# Designing a minibinder for a bacterial nucleoside deaminase

How does a small helical protein grip a surface rich in charged side chains? This site on a bacterial nucleoside deaminase presents arginines, a lysine and a glutamate, all well accommodated by water. A binder must repay the cost of displacing that water with new polar contacts and close packing. Every structure and binding outcome described here is computed rather than measured.

Target sequence: MSNGNRQLLRRAIELARLAREHGNHPFGALLVDPKGNVVLEAENTVRTDKDVTAHAETNLMRMATARFDRDSLGRCTLYTSTEPCAMCAGAIYWGNVRRVVFGLSQEQIHSISAGNPEYMQLRLSSREVFAGGDHAVEVSGPHLPKESSAVHDGFWD

Starting binder, 80 residues: NIVDEKLRAFARAFYEAMRNGEDIDDVIDAMDDAAYDVEQELGPAERERFERAIEAFERLEARYRSGEEVTYAEFEALIV

Backbone model:
């Protein structure tokens, strides 16, 4: 993963830290155009919006589909602090985004959050969801293992 | 300095993993973790040195996979 791609993923991890600081679950995501520009950023807002679907990736895709056409989104890359759950993978797929880069894997977050009733584990990987589609979604991760897990320290206890 | 020492150790580990057909991702993960620690201790400028080295090592590994001969001296020369 290039230095620029590492920096973009670190920005998604910072958004996760900000989500936690704002009283939500520690998850963040951003959308990058083919020129390398960040065009949208999102945080988890599940607690503050009182919306169980308000994950970082679903918030991001809601904003993205309101602003960009499907062909433009197909040329973008989504960076996210943690591997999308099955719900978010579906949102990414319907939005026509073809490239996803993540830090912390579903397996790792399931381990970190084990026993906390606020994180219900949906054991269907993002790669399994995308494999069920009519077109490919390129998935890269996990990356930045210590950095991507650190934002969760003490949160799910 | 300590950053130079770390980068030289990683250059050797990366080169050896590449030559032995071992999992390069394990070395990259260790370098990413070290880069995180370096930023916490020494600041973002020193972390940037790590990020440049990772990228340069990846480019050398890509040349090796394409069939080029790549030496350890070439890895060590990338440490700036």
């Amino acid at each position: 993963m290039s230095n620029g791609n590492r920096q973009l993923l670190r920005r998604a991890i910072e958004l996760a830290r900000l989500a936690r600081e704002h009283g939500n679950h520690p998850f963040g995501a951003l959308l990058v155009d083919p020129k390398g520009n960040v065009v949208l950023e999102a945080e988890n807002t599940v607690r503050t919006d009182k919306d169980v679907t308000a994950h970082a990736e679903t918030n991001l895709m809601r904003m993205a589909t309101a602003r960009f056409d499907r062909d433009s989104l197909g040329r973008c890359t989504l960076y996210t602090s943690t591997e999308p759950c099955a719900m978010c993978a579906g949102a990414i797929y319907w939005g026509n985004v073809r490239r996803v880069v993540f830090g912390l894997s579903q397996e790792q977050i399931h381990s970190i959050s084990a026993g906390n009733p606020e994180y219900m584990q949906l054991r269907l990987s993002s790669r399994e969801v995308f494999a069920g589609g009519d077109h490919a979604v390129e998935v890269s991760g996990p990356h930045l293992p210590k950095e991507s897990s650190a934002v969760h320290d003490g949160f799910w206890d | 300095n300590i950053v130079d020492e770390k980068l030289r150790a990683f250059a050797r580990a990366f080169y050896e993993a590449m030559r032995n057909g071992e999992d390069i991702d394990d070395v990259i993960d260790a370098m990413d973790d070290a880069a995180y620690d370096v930023e916490q201790e020494l600041g973002p400028a020193e972390r940037e040195r790590f990020e440049r080295a990772i990228e340069a090592f990846e480019r050398l590994e890509a040349r090796y996979r394409s069939g080029e001969e790549v030496t350890y001296a070439e890895f060590e020369a990338l440490i700036v």

The site joins the target's N-terminal segment, M1 to R10, with its L144 to A150 stretch. The binder meets it with helices 2 and 3. Every edit is made to the binder, and each design is compared with the working design, the best so far, which begins as the starting sequence.

## Facing the target's lysine and arginines

In binder helix 2, D33 packs against target K146 and hydrogen-bonds to its backbone. What follows from D33N, which keeps the shape but removes the charge?

Prediction: Binding is sharply reduced, and no reliable bound arrangement emerges. The charge may help beside the lysine in this particular sequence, though that need not hold in others.

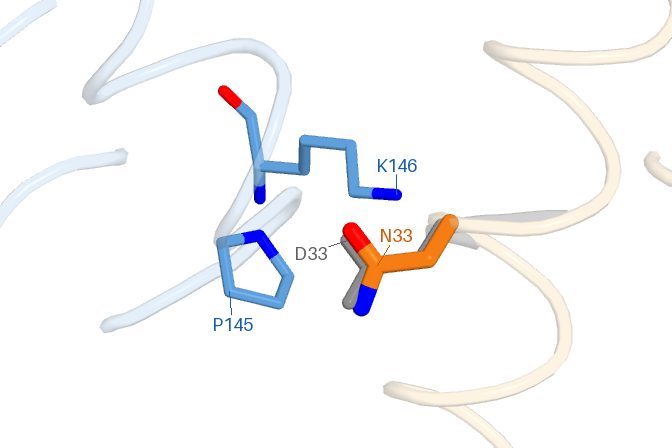
D33N near target P145 and K146, overlaid on the earlier pose, with the old side chain gray, the new one orange and target residues blue. These views use one predicted model apiece and draw its polar contacts as dashes; some don't hold up in repeat predictions, and the text doesn't count them.

I54, in binder helix 3, rests against target R6. How does its isomer fare, in I54L?

Prediction: The modelled interface deteriorates badly, leaving the binder's placement uncertain. Both side chains could cover the arginine's hydrocarbon stem, so the contacts do not explain the loss.

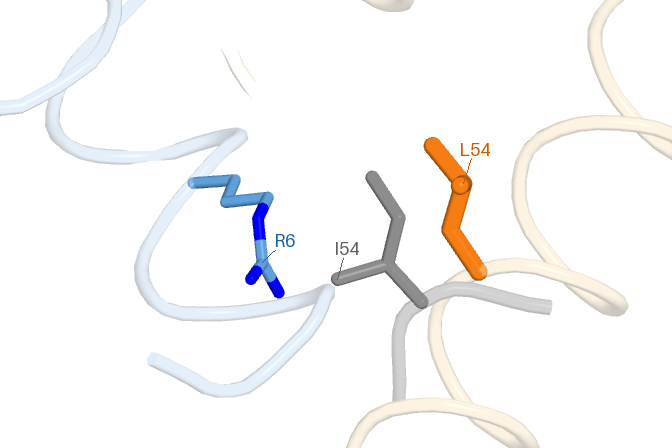
I54L beside target R6, overlaid on the earlier pose.

Binder E39 forms a salt bridge with target R10 and lies near target E147. I54 touches target R6, while E55 packs against target S2 and N3 and hydrogen-bonds to the N3 backbone. What do E39L, I54R and E55R do together?

Prediction: This is expected to be a much weaker binder, with no dependable docking. Trading acids for positive charge near arginines probably hurts, but no single edit can be blamed.

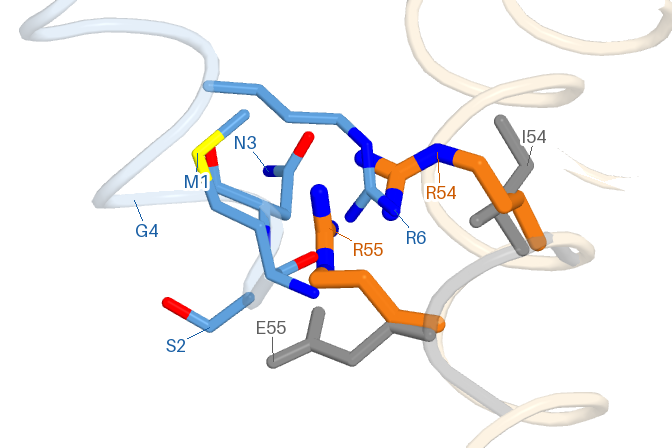
I54R and E55R near target M1, S2, N3, G4 and R6, overlaid on the earlier pose.

What about E39W alone, which replaces the acid between target R10 and E147 with an aromatic ring?

Prediction: The edit is computed to be very unfavorable, and the complex is unresolved. Tryptophan can stack on arginine, but apparently cannot stand in for this salt bridge.

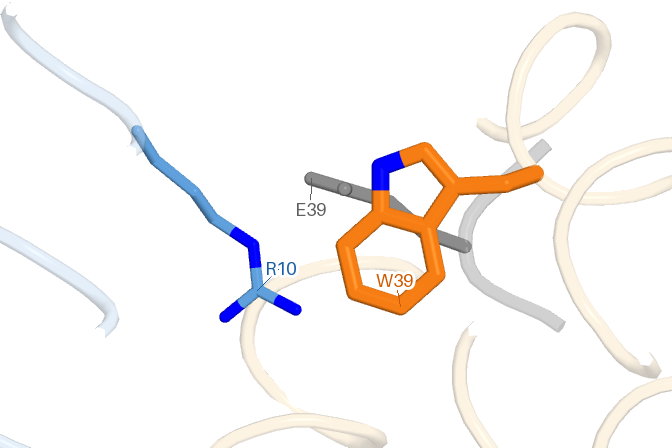
E39W beside target R10.

## Across helices 2 and 3

Binder Y36 lies against target K146 and E147, I54 against R6, and E55 against S2 and N3. What happens with Y36F, I54L and E55D?

Prediction: The combination is predicted to diminish binding greatly, with no convincing placement. Losing the tyrosine hydroxyl might matter among charged neighbors, but that edit is not isolated.

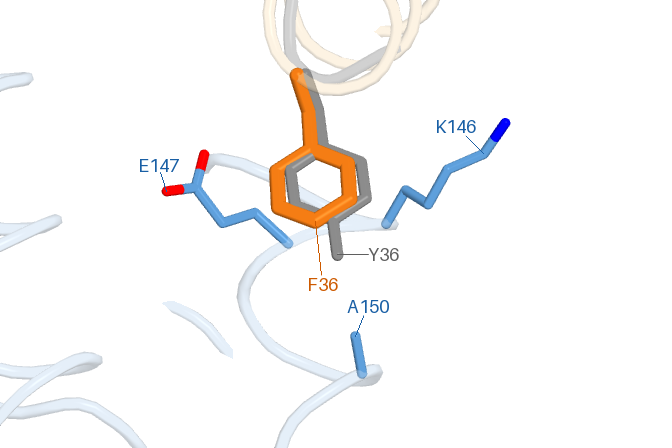
Y36F near target K146, E147 and A150, overlaid on the earlier pose.

Binder I28 only grazes target R6, and D29 packs against target P145. E58 pairs with target R6 and hydrogen-bonds to the M1 backbone. How do I28K, D29N and E58R fare?

Prediction: Binding falls steeply, and the binder finds no clear seat. Repulsion from target R6 is plausible, since its acidic partner becomes an arginine, though the other edits may contribute.

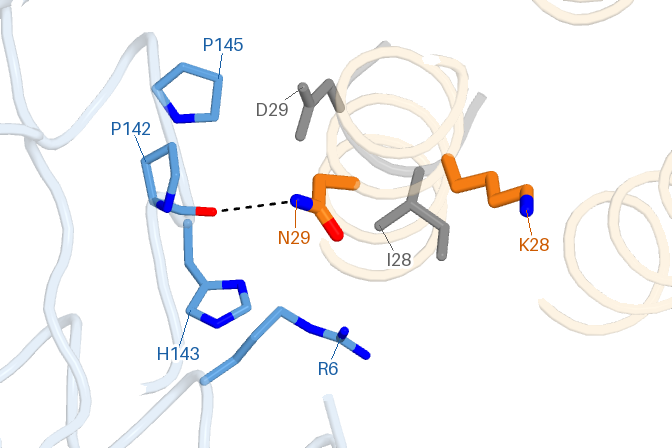
D29N and I28K near target R6, P142, H143 and P145.

D29E lengthens the acid on target P145, Y36H shrinks the ring on target K146 and E147, and E55Y places a ring by target S2 and N3. What is their joint effect?

Prediction: The modelled interface deteriorates severely, with no trustworthy geometry. Altered packing on either target segment could be responsible.

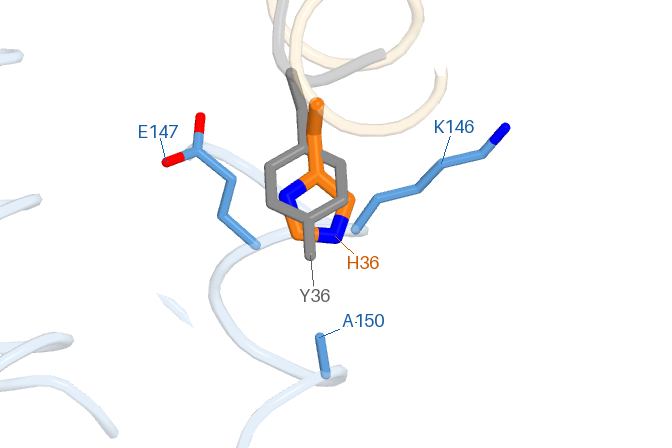
Y36H near target K146, E147 and A150.

Binder I54 touches target R6, E55 touches target S2 and N3, and L78, in helix 4, has no lasting target contact. What comes of I54L, E55D and L78H?

Prediction: Binding is greatly improved, and this becomes the working design, carrying all three edits. L54 still packs against target R6, D55 packs against N3, and H78 stays off the interface. Binder E51, originally paired with target R6, now reaches Q7 and R10.

The contacts do not explain so large a gain. I54L fares poorly alone, as does the same helix 3 pair with Y36F, so the benefit appears to depend on the combination.

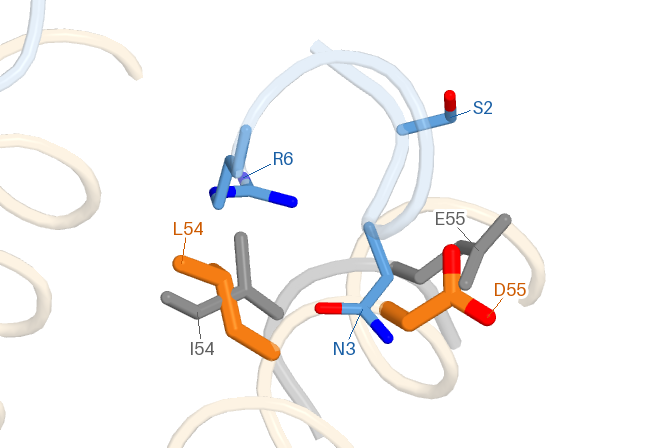
E55D and I54L near target S2, N3 and R6.

## Behind helix 2 and opposite target Q7

M31, in binder helix 2, makes no persistent contact with the target. What does the shorter, branched side chain of M31V do?

Prediction: The edit is computed to be strongly unfavorable. V31 also stays clear of the target, yet the binder shifts and E51 loses its hydrogen bond to target Q7. Valine suits helices less well and may disturb the packing that positions the binding face.

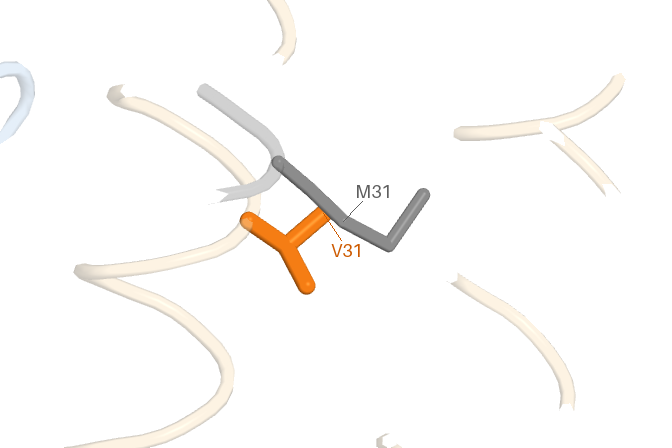
M31V, with no target residue close enough to show.

In binder helix 3, E51 hydrogen-bonds to target Q7 and forms a salt bridge with R10. What is the effect of E51L?

Prediction: Binding is drastically reduced, with no reliable complex. Leucine cannot make either polar interaction, which likely leaves it mismatched here.

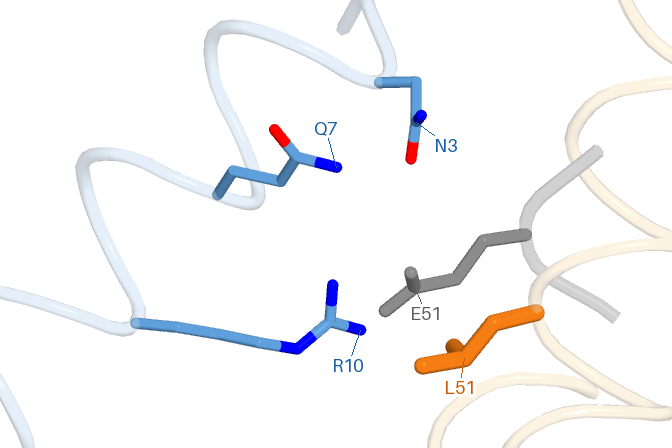
E51L near target N3, Q7 and R10.

And E51D, which shortens the acid facing target Q7 and R10?

Prediction: The modelled interface improves, and the working design takes on D51. The hydrogen bond to target Q7 remains, although the salt bridge to R10 goes. A shorter, less flexible side chain may hold the Q7 contact at lower cost.

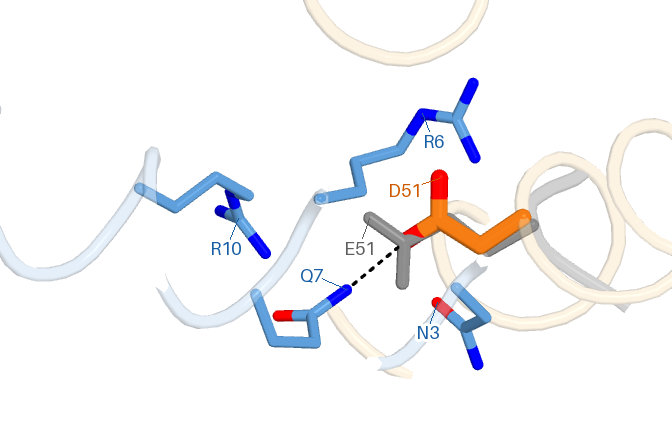
E51D near target N3, R6, Q7 and R10.

## Around target K146 and E147

Binder D33 still packs against target K146 and bonds to its backbone. How does D33N behave in the present sequence?

Prediction: Binding is essentially unchanged, and the working design keeps D33. N33 makes the same contacts, so the charge seems dispensable here. The same edit is costly in the starting binder, whose interface may be more fragile.

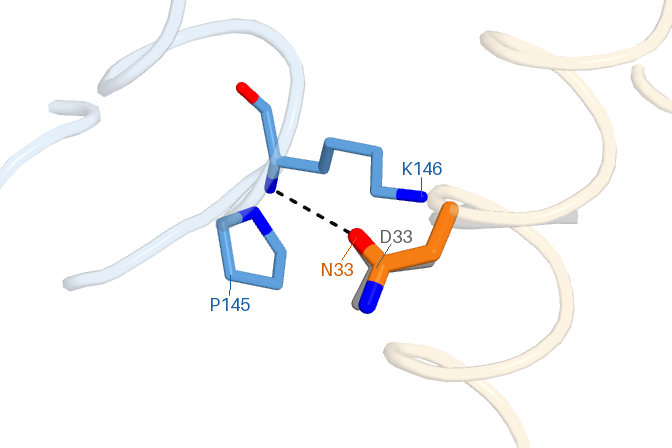
D33N beside target P145 and K146.

R47, in binder helix 3, forms a salt bridge with target E147 and packs against target R10 despite their like charges. What does R47L bring?

Prediction: This is expected to be a far weaker binder. L47 retains the packing but cannot pair with target E147. Target R10 also changes partners, from binder E39 to D51. R47 probably holds together a network of alternating charges worth more than the repulsion it brings.

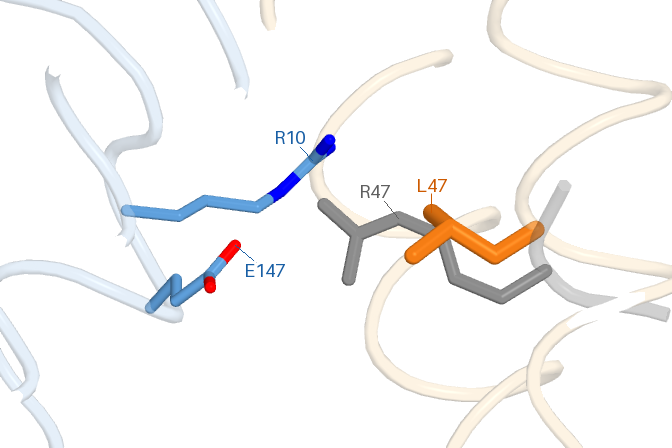
R47L near target R10 and E147.

L42, in binder helix 2, has no regular target contact. Does enlarging it with L42F matter?

Prediction: The edit is predicted to diminish binding. F42 does not engage the target either, but binder Y36 loses its packing against target A150. The larger ring may nudge the helix.

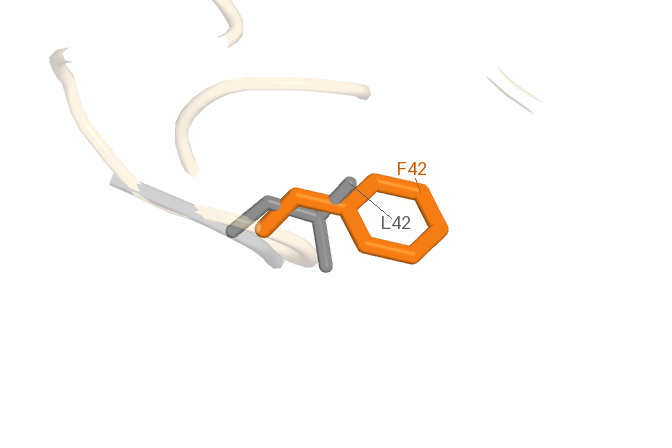
L42F, with no target residue close enough to show.

Binder A17, in helix 1, is off the interface, while D33 meets target K146 and R47 meets target R10 and E147. What results from A17K, D33N and R47L?

Prediction: Binding is reduced. K17 makes no lasting target contact, N33 keeps its hold on K146, and L47 packs against R10 without the E147 salt bridge. Target R10 again switches from binder E39 to D51, and binder D55 loses its hydrogen bond to the target N3 backbone. R47L is the likeliest cause, given its effect alone.

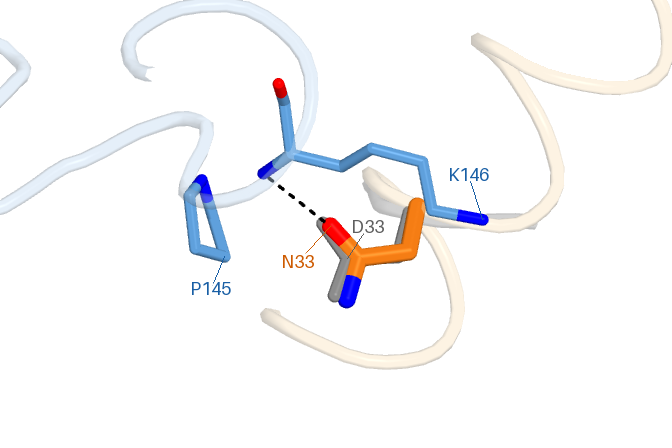
D33N next to target P145 and K146.

## Along helix 2 and its neighbor

Binder D29 packs against target P145. What happens when D29Y offers the proline an aromatic ring?

Prediction: Binding stays about level, so D29 remains. Y29 packs against target P142 and P145 and hydrogen-bonds to the P142 backbone, while binder D32 gains packing against target R6. Additional contacts evidently need not add up to a better design.

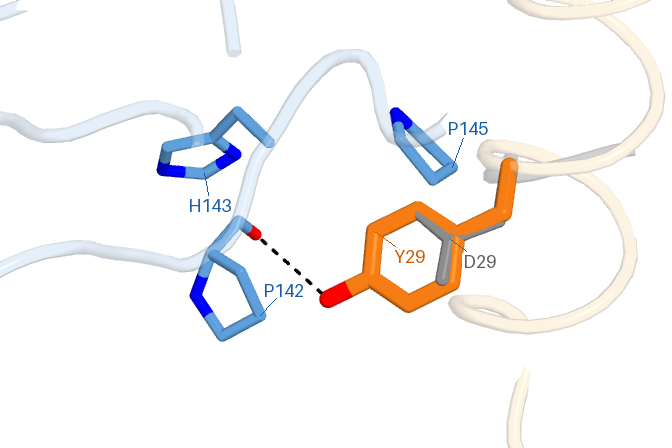
D29Y near target P142, H143 and P145.

Binder E39 pairs with target R10 but sits near the like charge of target E147. What does reversing its charge with E39K do?

Prediction: The modelled interface deteriorates sharply, and the docking becomes uncertain. Every replacement tried here removes the acid and fares badly, suggesting that pairing with R10 outweighs repulsion from E147.

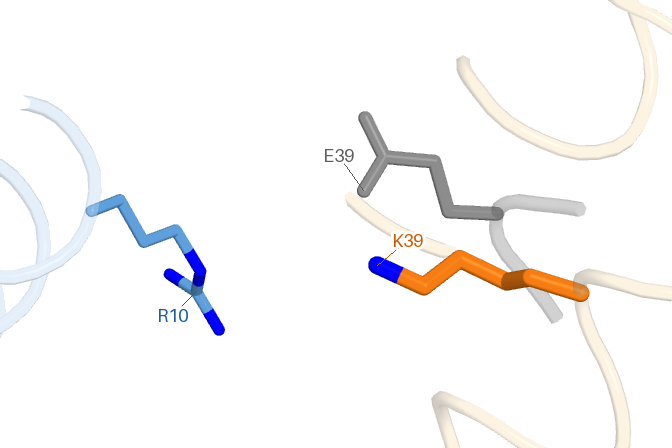
E39K beside target R10.

Binder D33 contacts target K146, R47 contacts target R10 and E147, and E48, in helix 3, has no stable target partner. How do D33N, R47L and E48A fare together?

Prediction: The set is computed to be highly unfavorable, with no credible bound arrangement. Losing R47 probably contributes, though the role of E48A cannot be separated.

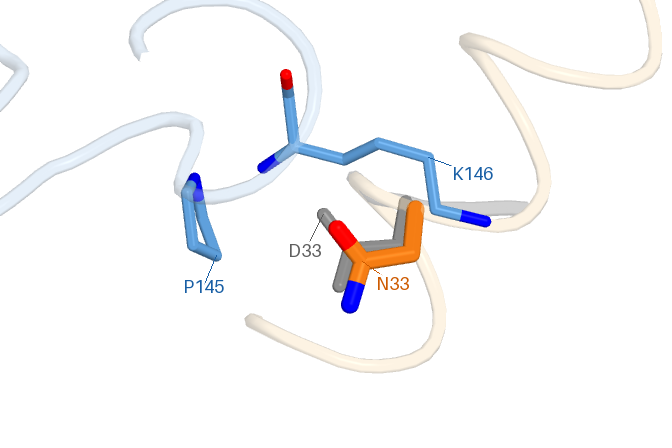
D33N near target P145 and K146, overlaid on the earlier pose.

## What this target wants

The best design overall carries E51D, I54L, E55D and L78H. Its modelled interface is confident, and it is expected to be a much stronger binder than the starting sequence.

Final sequence: NIVDEKLRAFARAFYEAMRNGEDIDDVIDAMDDAAYDVEQELGPAERERFDRALDAFERLEARYRSGEEVTYAEFEAHIV

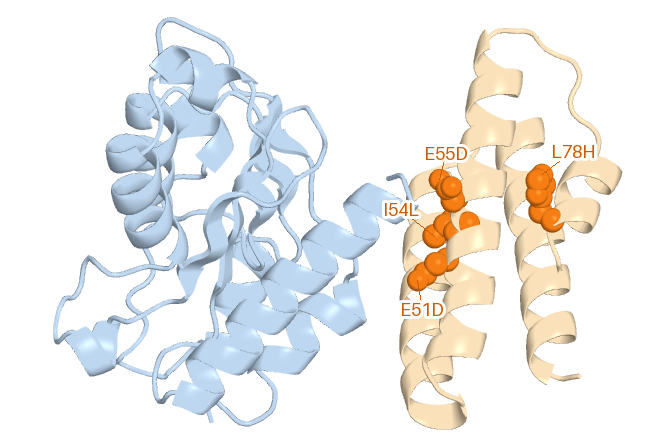
The whole final complex, with the target pale blue, the binder pale orange and side chains that differ from the start as orange spheres.

The predictions favor a largely acidic binder face. Binder D32 and E58 pair with target R6, E39 with R10, and D37 with K146, although D32 and D37 are never varied. Binder R47 supplies the positive partner for target E147, and a short acid at binder position 51 suits target Q7.

For packing, the models favor keeping binder Y36 against target K146, E147 and A150. Binder L54 covers target R6 and D55 meets N3, but these two are supported only as a set with H78. In the improved sequence, binder position 33 accepts aspartate or asparagine, and position 29 aspartate or tyrosine.

The predictions argue against removing the acid at binder position 39, putting leucine at 47 or 51, or making combined edits that add positive charge near target R6. They also favor leaving binder M31 and L42 alone, since residues that make no steady contact with the target may still position those that do.